# A minibinder for the ATPase F subunit of Methanospirillum

The target is the F subunit of the vacuolar H+-transporting two-sector ATPase from Methanospirillum, or possibly one domain of it.

Target sequence: MKVALLASRRMVMGFLLGGVHRGYVCEDAEASRAHLDACLKDSDIGIILVTRTVASMIPDRIHDVKSSSDLIPVISVIPDVPEPGPFCTG

Its site combines strand residues, including I47, L49 and V74 through I78, with a helix bearing F15, L17 and G18. Loops contribute M1, L71, I72 and P79 through E83.

The starting binder has 92 residues: GKAKEERAKIVLRLLKELVDNFVSFILKAPKSKEDREFARELFSYFSYVVLQILADASRNASSAEVEEFERRLERFIKKKGKSLELFLELNQ

Predicted complex (target, then binder):
Amino acid sequence: MKVALLASRRMVMGFLLGGVHRGYVCEDAEASRAHLDACLKDSDIGIILVTRTVASMIPDRIHDVKSSSDLIPVISVIPDVPEPGPFCTG
Amino acid sequence: GKAKEERAKIVLRLLKELVDNFVSFILKAPKSKEDREFARELFSYFSYVVLQILADASRNASSAEVEEFERRLERFIKKKGKSLELFLELNQ
Repeated sequence: MKVALLASRRMVMGFLLGGVHRGYVCEDAEASRAHLDACLKDSDIGIILVTRTVASMIPDRIHDVKSSSDLIPVISVIPDVPEPGPFCTG
Repeated sequence: GKAKEERAKIVLRLLKELVDNFVSFILKAPKSKEDREFARELFSYFSYVVLQILADASRNASSAEVEEFERRLERFIKKKGKSLELFLELNQ
């Protein structure tokens, strides 16, 4: 069972270095919806993390998925991480 | 039943691994006093995320199982927080 993150490029890159299994860069609503739908079809993914910024681009789809009664995957909307200053030094 | 209990154990294990990976990532990053302050903020953020995932995952589990998993996860997070603070103090 794997964890997927749907977020900005900067956050995805940082979280993959931190050991999240899958990262999907979501820069617009079309990409965000496509990536979410792909994660939902992937039986290896048990946890989907979506930042508030990404969720705000596809609020109808996020609402539909969270309204589903399925136990897996677990979808959690999480805050965007502030500026990731410490790991960009070289 | 038994299948739900096994899934809850798998989710708890995955969350512990996520905490360990985030702590390891944070420990690689700090190079200044500002970076150390940000590391503490990042740990608080990751702790919140992990507990939110558990809350979302346990919506359909029994309250006794949820309480036990929450206690174990909170103790694990607290232990890792102590390790992080020790590391940050030693590297001032």

Binder helices 1 and 2 face the site. Each trial makes one or more swaps in the parent, the best design so far. Swapped residues always belong to the binder, and the residues they touch belong to the target. All structures and binding effects described here come from computation, and none is measured.

## The strands and their borders

Trial 1 makes L15->Y in helix 1, where leucine grazes target I47. The modeled complex suggests that the swap greatly loosens binding. No reliable pose emerges, so the new contacts are unknown. Tyrosine may be too bulky or too polar for this spot, and the parent stays.

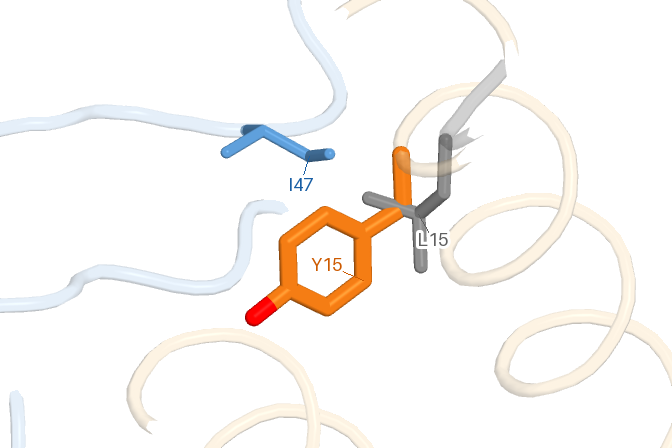
L15->Y beside target I47, with the old side chain in gray, the new one in orange and target residues in blue. Here and below, any dashes link polar atoms that lie close in one sampled model; some don't hold up in repeat predictions, and the text doesn't count them.

Trial 2 is R7->Q + I53->K. R7 lies against target L71 and I72, while I53, in helix 2, rests on I47 and L49. In the model, the pair appears to impair binding severely, leaving no dependable pose. Burying a lysine charge among hydrocarbon side chains is a likely cost, although the arginine swap may contribute.

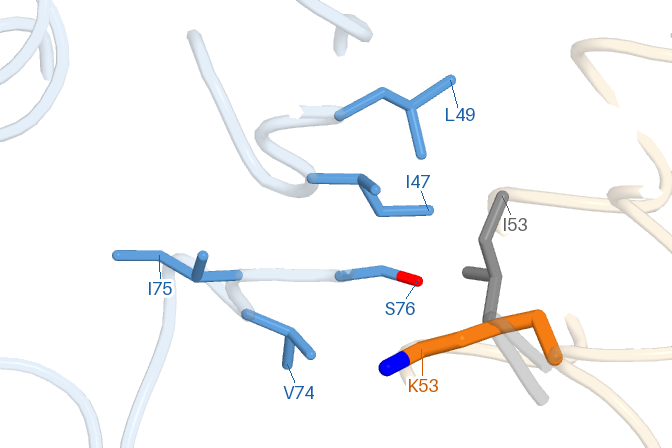
I53->K with target I47, L49 and V74 through S76.

Trial 3 is F25->L + D56->E. F25 covers target L17 and G18, and D56 hydrogen-bonds to S76. Carrying these swaps, the predicted complex appears less stable than the parent, and its geometry is uncertain. Both swaps look conservative, but leucine lacks the ring's flat face, and glutamate's extra carbon could misalign the hydrogen bond.

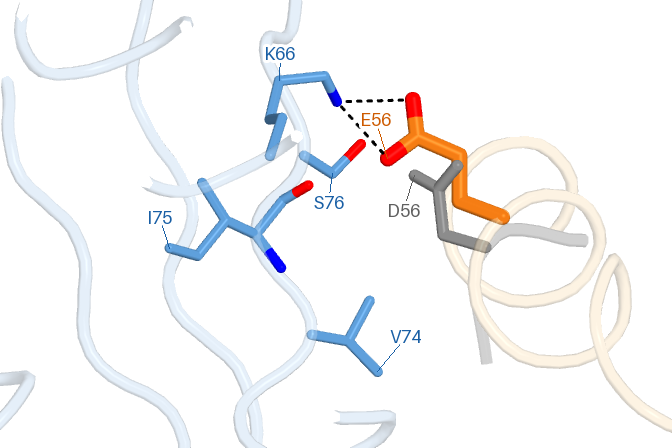
D56->E with target K66 and V74 through S76.

Trial 4 is Y45->F + N60->F. Y45 lies on target P79 and V81 and hydrogen-bonds to the P79 backbone, while loop residue N60 brushes S69 and L71. The pair weakens predicted binding, and the binder cannot be placed reliably. Losing the tyrosine hydroxyl is a plausible cause, but so is adding a large ring to the loop.

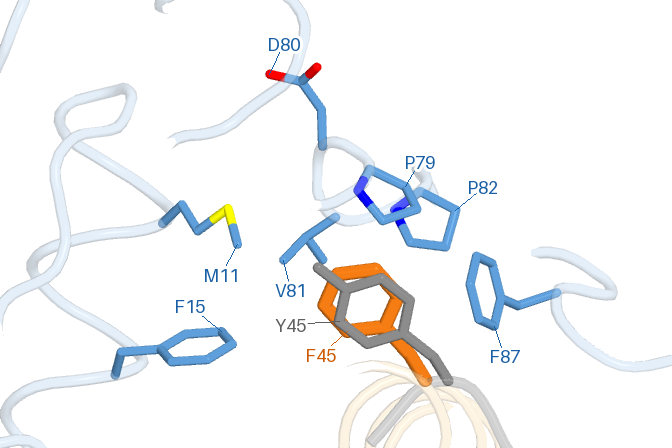
Y45->F with target M11, F15 and P79 through P82.

Trial 5 is I10->M + F22->Y + F38->L + I53->S. I10 lightly touches target M1, F22 skims G18 and V20, F38 skims P82 and G85, and I53 sits on I47 and L49. This form is predicted to grip the target far less tightly, with no trustworthy pose. Small, polar serine probably covers the hydrophobic strand surface poorly, though its effect is not isolated. The starting design remains the parent.

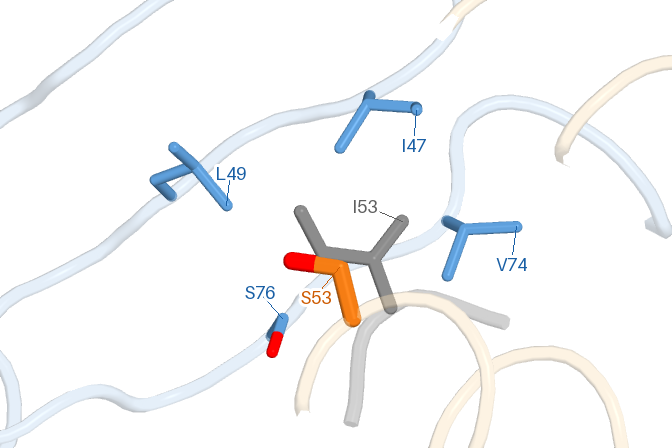
I53->S with target I47, L49, V74 and S76.

## Along target V74 to I78

Trial 6 makes Q52->I in helix 2, where glutamine just reaches target S76. The modeled complex suggests that this swap tightens binding. The new isoleucine rests against target I78, so trading a polar amide for a branched hydrocarbon probably extends the hydrophobic interface. Because the swap comes alone, it earns the credit, and I52 is carried forward.

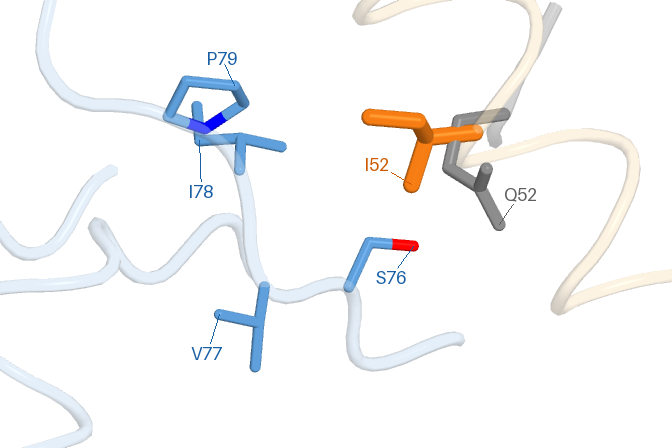
Q52->I with target S76, V77, I78 and P79.

Trial 7 is V11->L + F22->I + Y48->M + A57->W. In the parent, V11 grazes target I72 and V74, F22 covers F15, G18 and V20, Y48 meets P79, and A57 meets V74. As modeled, the set appears to impair binding, and it is dropped.

L11 now reaches target I47, M48 keeps P79, and W57 spans L71 and V74. However, I22 retains only a light touch on G18, and binder R59 loses its hydrogen bond to the target K66 backbone. These losses may outweigh the added packing.

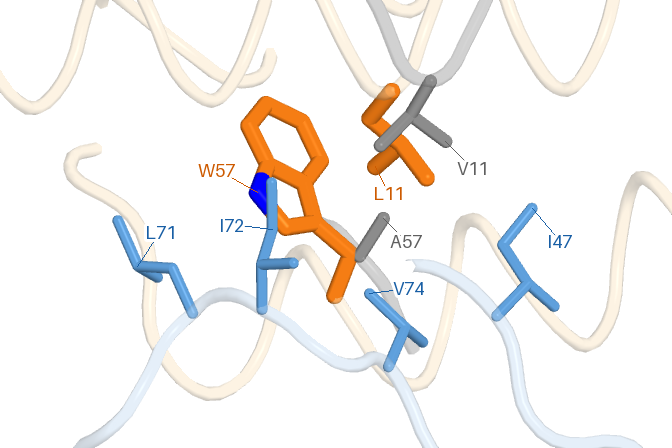
V11->L + A57->W with target I47, L71, I72 and V74.

Trial 8 is R7->F + V49->E. R7 leans on target L71 and I72, and V49 on I78. With these swaps, the computed complex appears much less stable than the parent and has no reliable arrangement. A carboxylate pressed against I78 would shed water without gaining a polar partner, which could explain the result, though the loss of R7 may also matter.

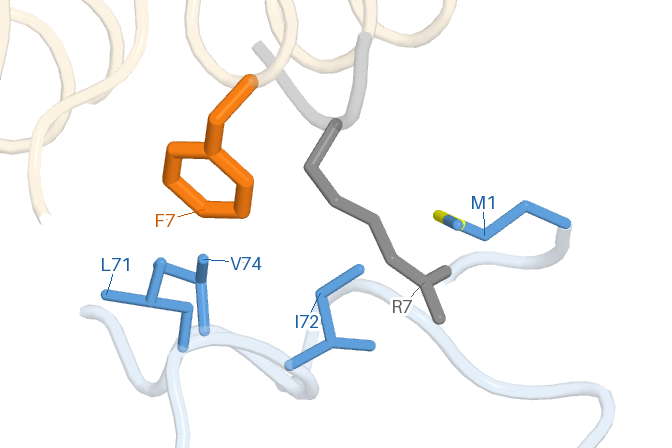
R7->F with target M1, L71, I72 and V74.

## The rim and the P79 loop

Trial 9 makes N21->T in helix 1, where asparagine brushes target G18 and G19. The swap has essentially no effect on predicted binding. Threonine sits more closely against G19, but this small rim contact seems to add little. The parent keeps N21.

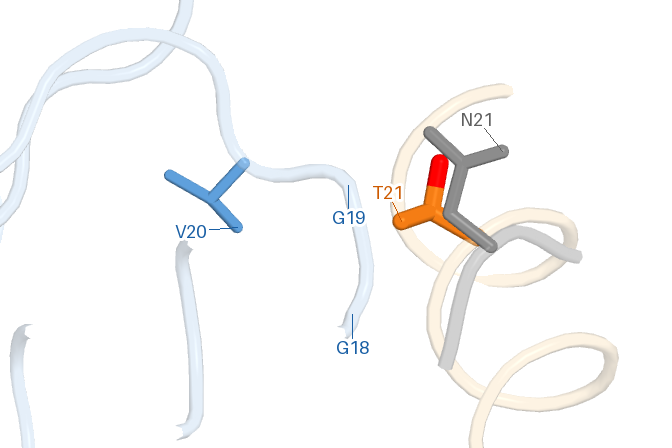
N21->T with target G18, G19 and V20.

Trial 10 makes R59->K in a binder loop, where arginine hydrogen-bonds to the backbone of target K66 and S68. The lysine form is expected to grip the target about as tightly. It loses both bonds and only grazes K66, suggesting that these bonds contribute little, perhaps because water can replace them. R59 stays.

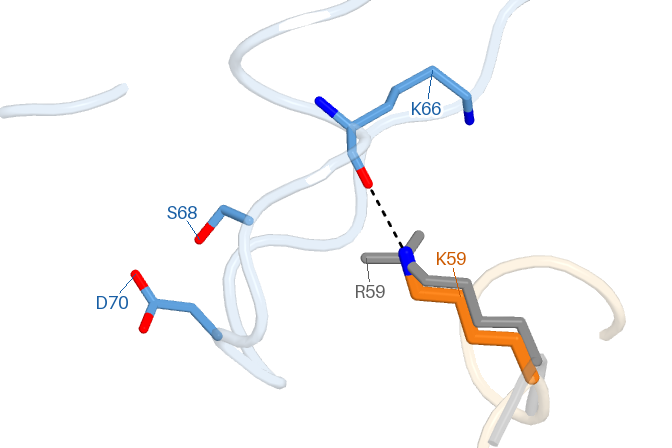
R59->K with target K66, S68 and D70.

Trial 11 is L14->V + Y45->D. L14 contacts target M1 and I47. In this parent, Y45 nestles among M11, F15 and P79 through P82, keeping its backbone hydrogen bond. The modeled complex suggests that the pair loosens binding sharply, and no clear pose results. Short, charged aspartate seems a poor substitute for such a widely engaged ring, and valine also shortens the reach of position 14.

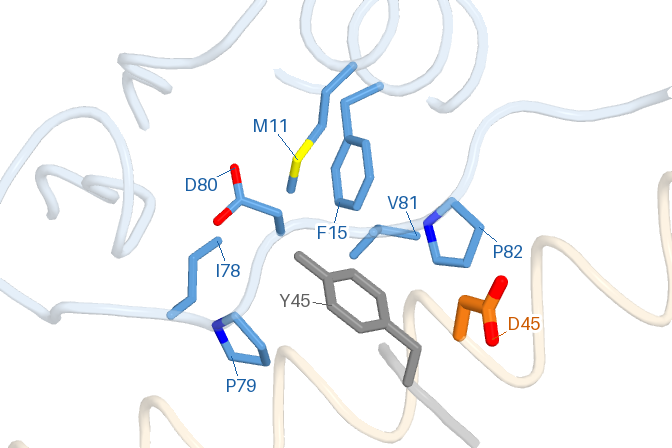
Y45->D with target M11, F15 and I78 through P82.

## On and behind the contact face

Trial 12 is V19->L + K82->R, in helices 1 and 3. Neither original residue touches the target consistently. In the model, the pair appears to enhance binding, and both swaps are kept. The new residues also lack lasting target contacts, although binder F38 now rests on target E83. The contacts do not directly explain the gain; a subtle change in the binder's fold is one possibility.

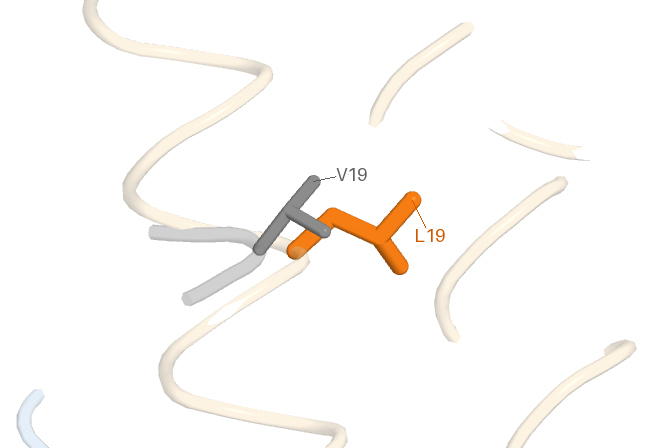
V19->L, with no target residue near enough to be drawn.

Trial 13 is R7->M + F22->I + Y45->D + I52->F. R7 touches target I72, F22 meets F15 and V20, Y45 holds the P79 loop, and I52 rests on I78. Carrying these swaps, the predicted complex appears far less stable than the parent, and its pose is unresolved. Several contact points change together, so no single swap can be blamed, though aspartate at 45 again accompanies a large loss.

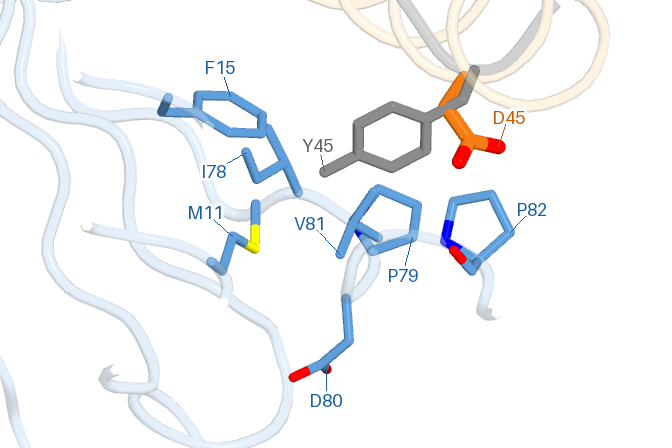
Y45->D, with the variant overlaid on the earlier design's pose, beside target M11, F15 and I78 through P82.

Trial 14 is N21->K + S44->R + I53->V + R72->E. N21 skims target G18 and I53 contacts I47 and L49, while S44 and R72 have no regular target partner. The combination improves predicted binding and becomes the parent.

K21 lies against target G19, V53 keeps I47, and binder V49 picks up target L49. R44 and E72 remain without steady partners. The source of the gain is unclear, but position 53 appears to tolerate a smaller side chain that stays hydrophobic, unlike the lysine and serine tried earlier.

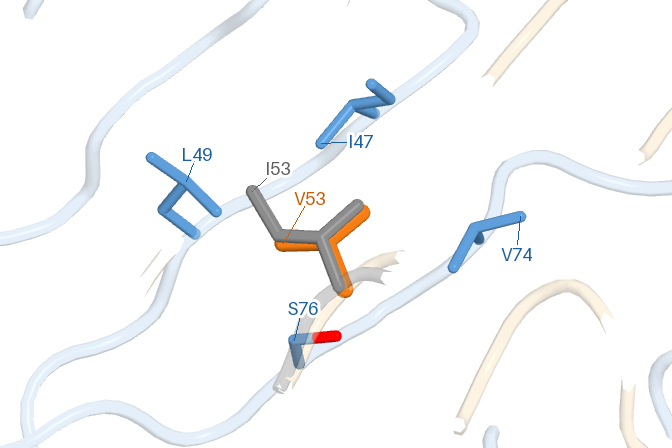
I53->V with target I47, L49, V74 and S76.

## Across binder helices 1 and 2

Trial 15 is K4->Y + L14->M + D20->E + E70->I. Of the original residues, only L14 steadily touches the target, at M1, V3 and I47. This form is predicted to grip the target more tightly, and all four swaps are carried forward. Y4 gains a contact with target L71, M14 keeps M1 and I47, and E20 and I70 make no lasting contact. The tyrosine ring may extend the interface toward the start of helix 1, though its contribution is not isolated.

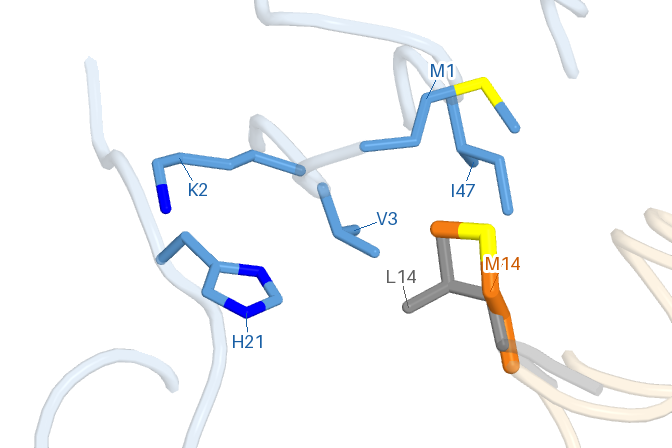
L14->M with target M1, K2, V3, H21 and I47.

Trial 16 is L15->Y + E41->M + V49->L + I52->L. V49 rests on target I78. The other contacts are light in this parent: L15 with I47, E41 with E83, and I52 with S76, V77 and P79. The modeled complex suggests that the set greatly loosens binding, and no dependable pose is found. L15->Y alone causes a large predicted loss in trial 1 and could suffice here, so this trial says little about either new leucine.

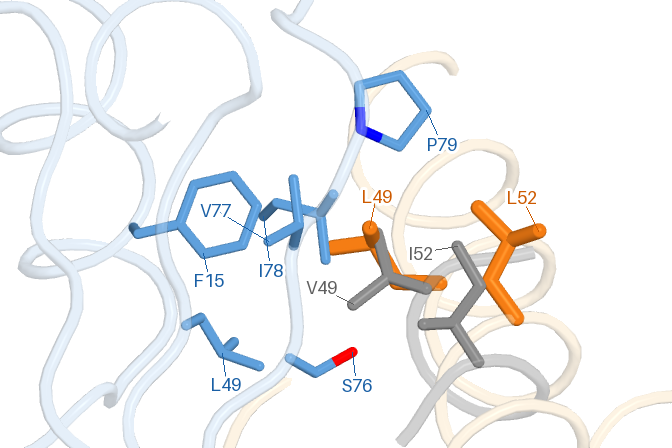
V49->L + I52->L with target F15, L49 and S76 through P79.

Trial 17 is K21->R + F22->I + Y45->K + F46->G. K21 brushes target G18 and G19. F22, Y45 and F46 all contact target F15, with F22 also covering G18 and V20 and Y45 holding the P79 loop. As modeled, the set appears to impair binding severely, and it is dropped.

R21 hydrogen-bonds to the target G19 backbone, and K45 touches F15 while bonding to the backbone of P82 instead of P79. However, I22 and G46 hardly reach the target, and binder D56 loses its packing against S76. The new hydrogen bonds probably cannot repay the removal of the aromatic cluster, and glycine may also destabilize helix 2.

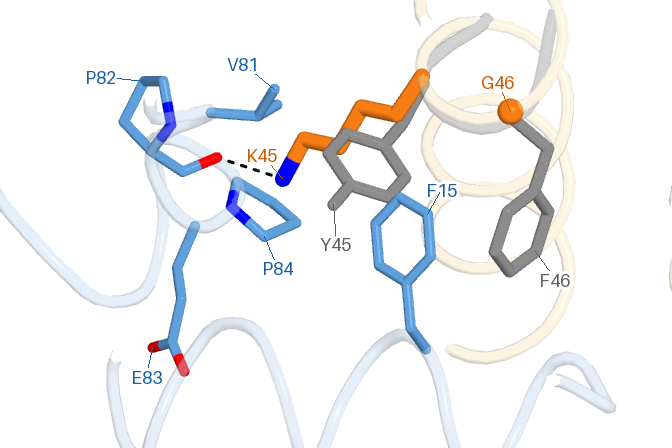
Y45->K + F46->G, with the old binder overlaid on the new pose, beside target F15 and V81 through P84.

## The whole interface

The best design is the one from trial 15, predicted to bind far better than the start, with a confidently modeled interface. It carries K4->Y + L14->M + V19->L + D20->E + N21->K + S44->R + Q52->I + I53->V + E70->I + R72->E + K82->R.

Final sequence: GKAYEERAKIVLRMLKELLEKFVSFILKAPKSKEDREFARELFRYFSYVVLIVLADASRNASSAEVEEFIRELERFIKKKGRSLELFLELNQ

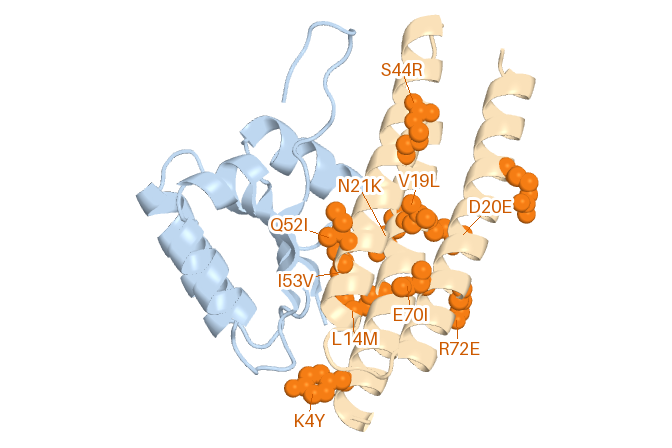
The final complex, with the target in pale blue, the binder in pale orange and side chains that differ from the start as orange spheres.

The predictions favor a hydrophobic binder face over the target's strands: M14 and V53 on target I47, V49 on I78, and A57 on V74. Isoleucine at binder position 52 is the only gain traced to a single swap. They also favor keeping binder F22, Y45 and F46 around target F15, with Y45 hydrogen-bonded to the P79 backbone, although that evidence comes from combined swaps.

At the edges, the favored design places Y4 and R7 on target L71, F25 on L17 and G18, and Y48 on P79. Binder D56 hydrogen-bonds to target S76 and forms a salt bridge with K66. Binder positions 21 and 59 seem tolerant of modest changes.

The predictions argue most directly against tyrosine at binder position 15. With less certainty, they disfavor charge at 45, 49 or 53, a small polar residue at 53, and stripping away the aromatic side chains that surround target F15.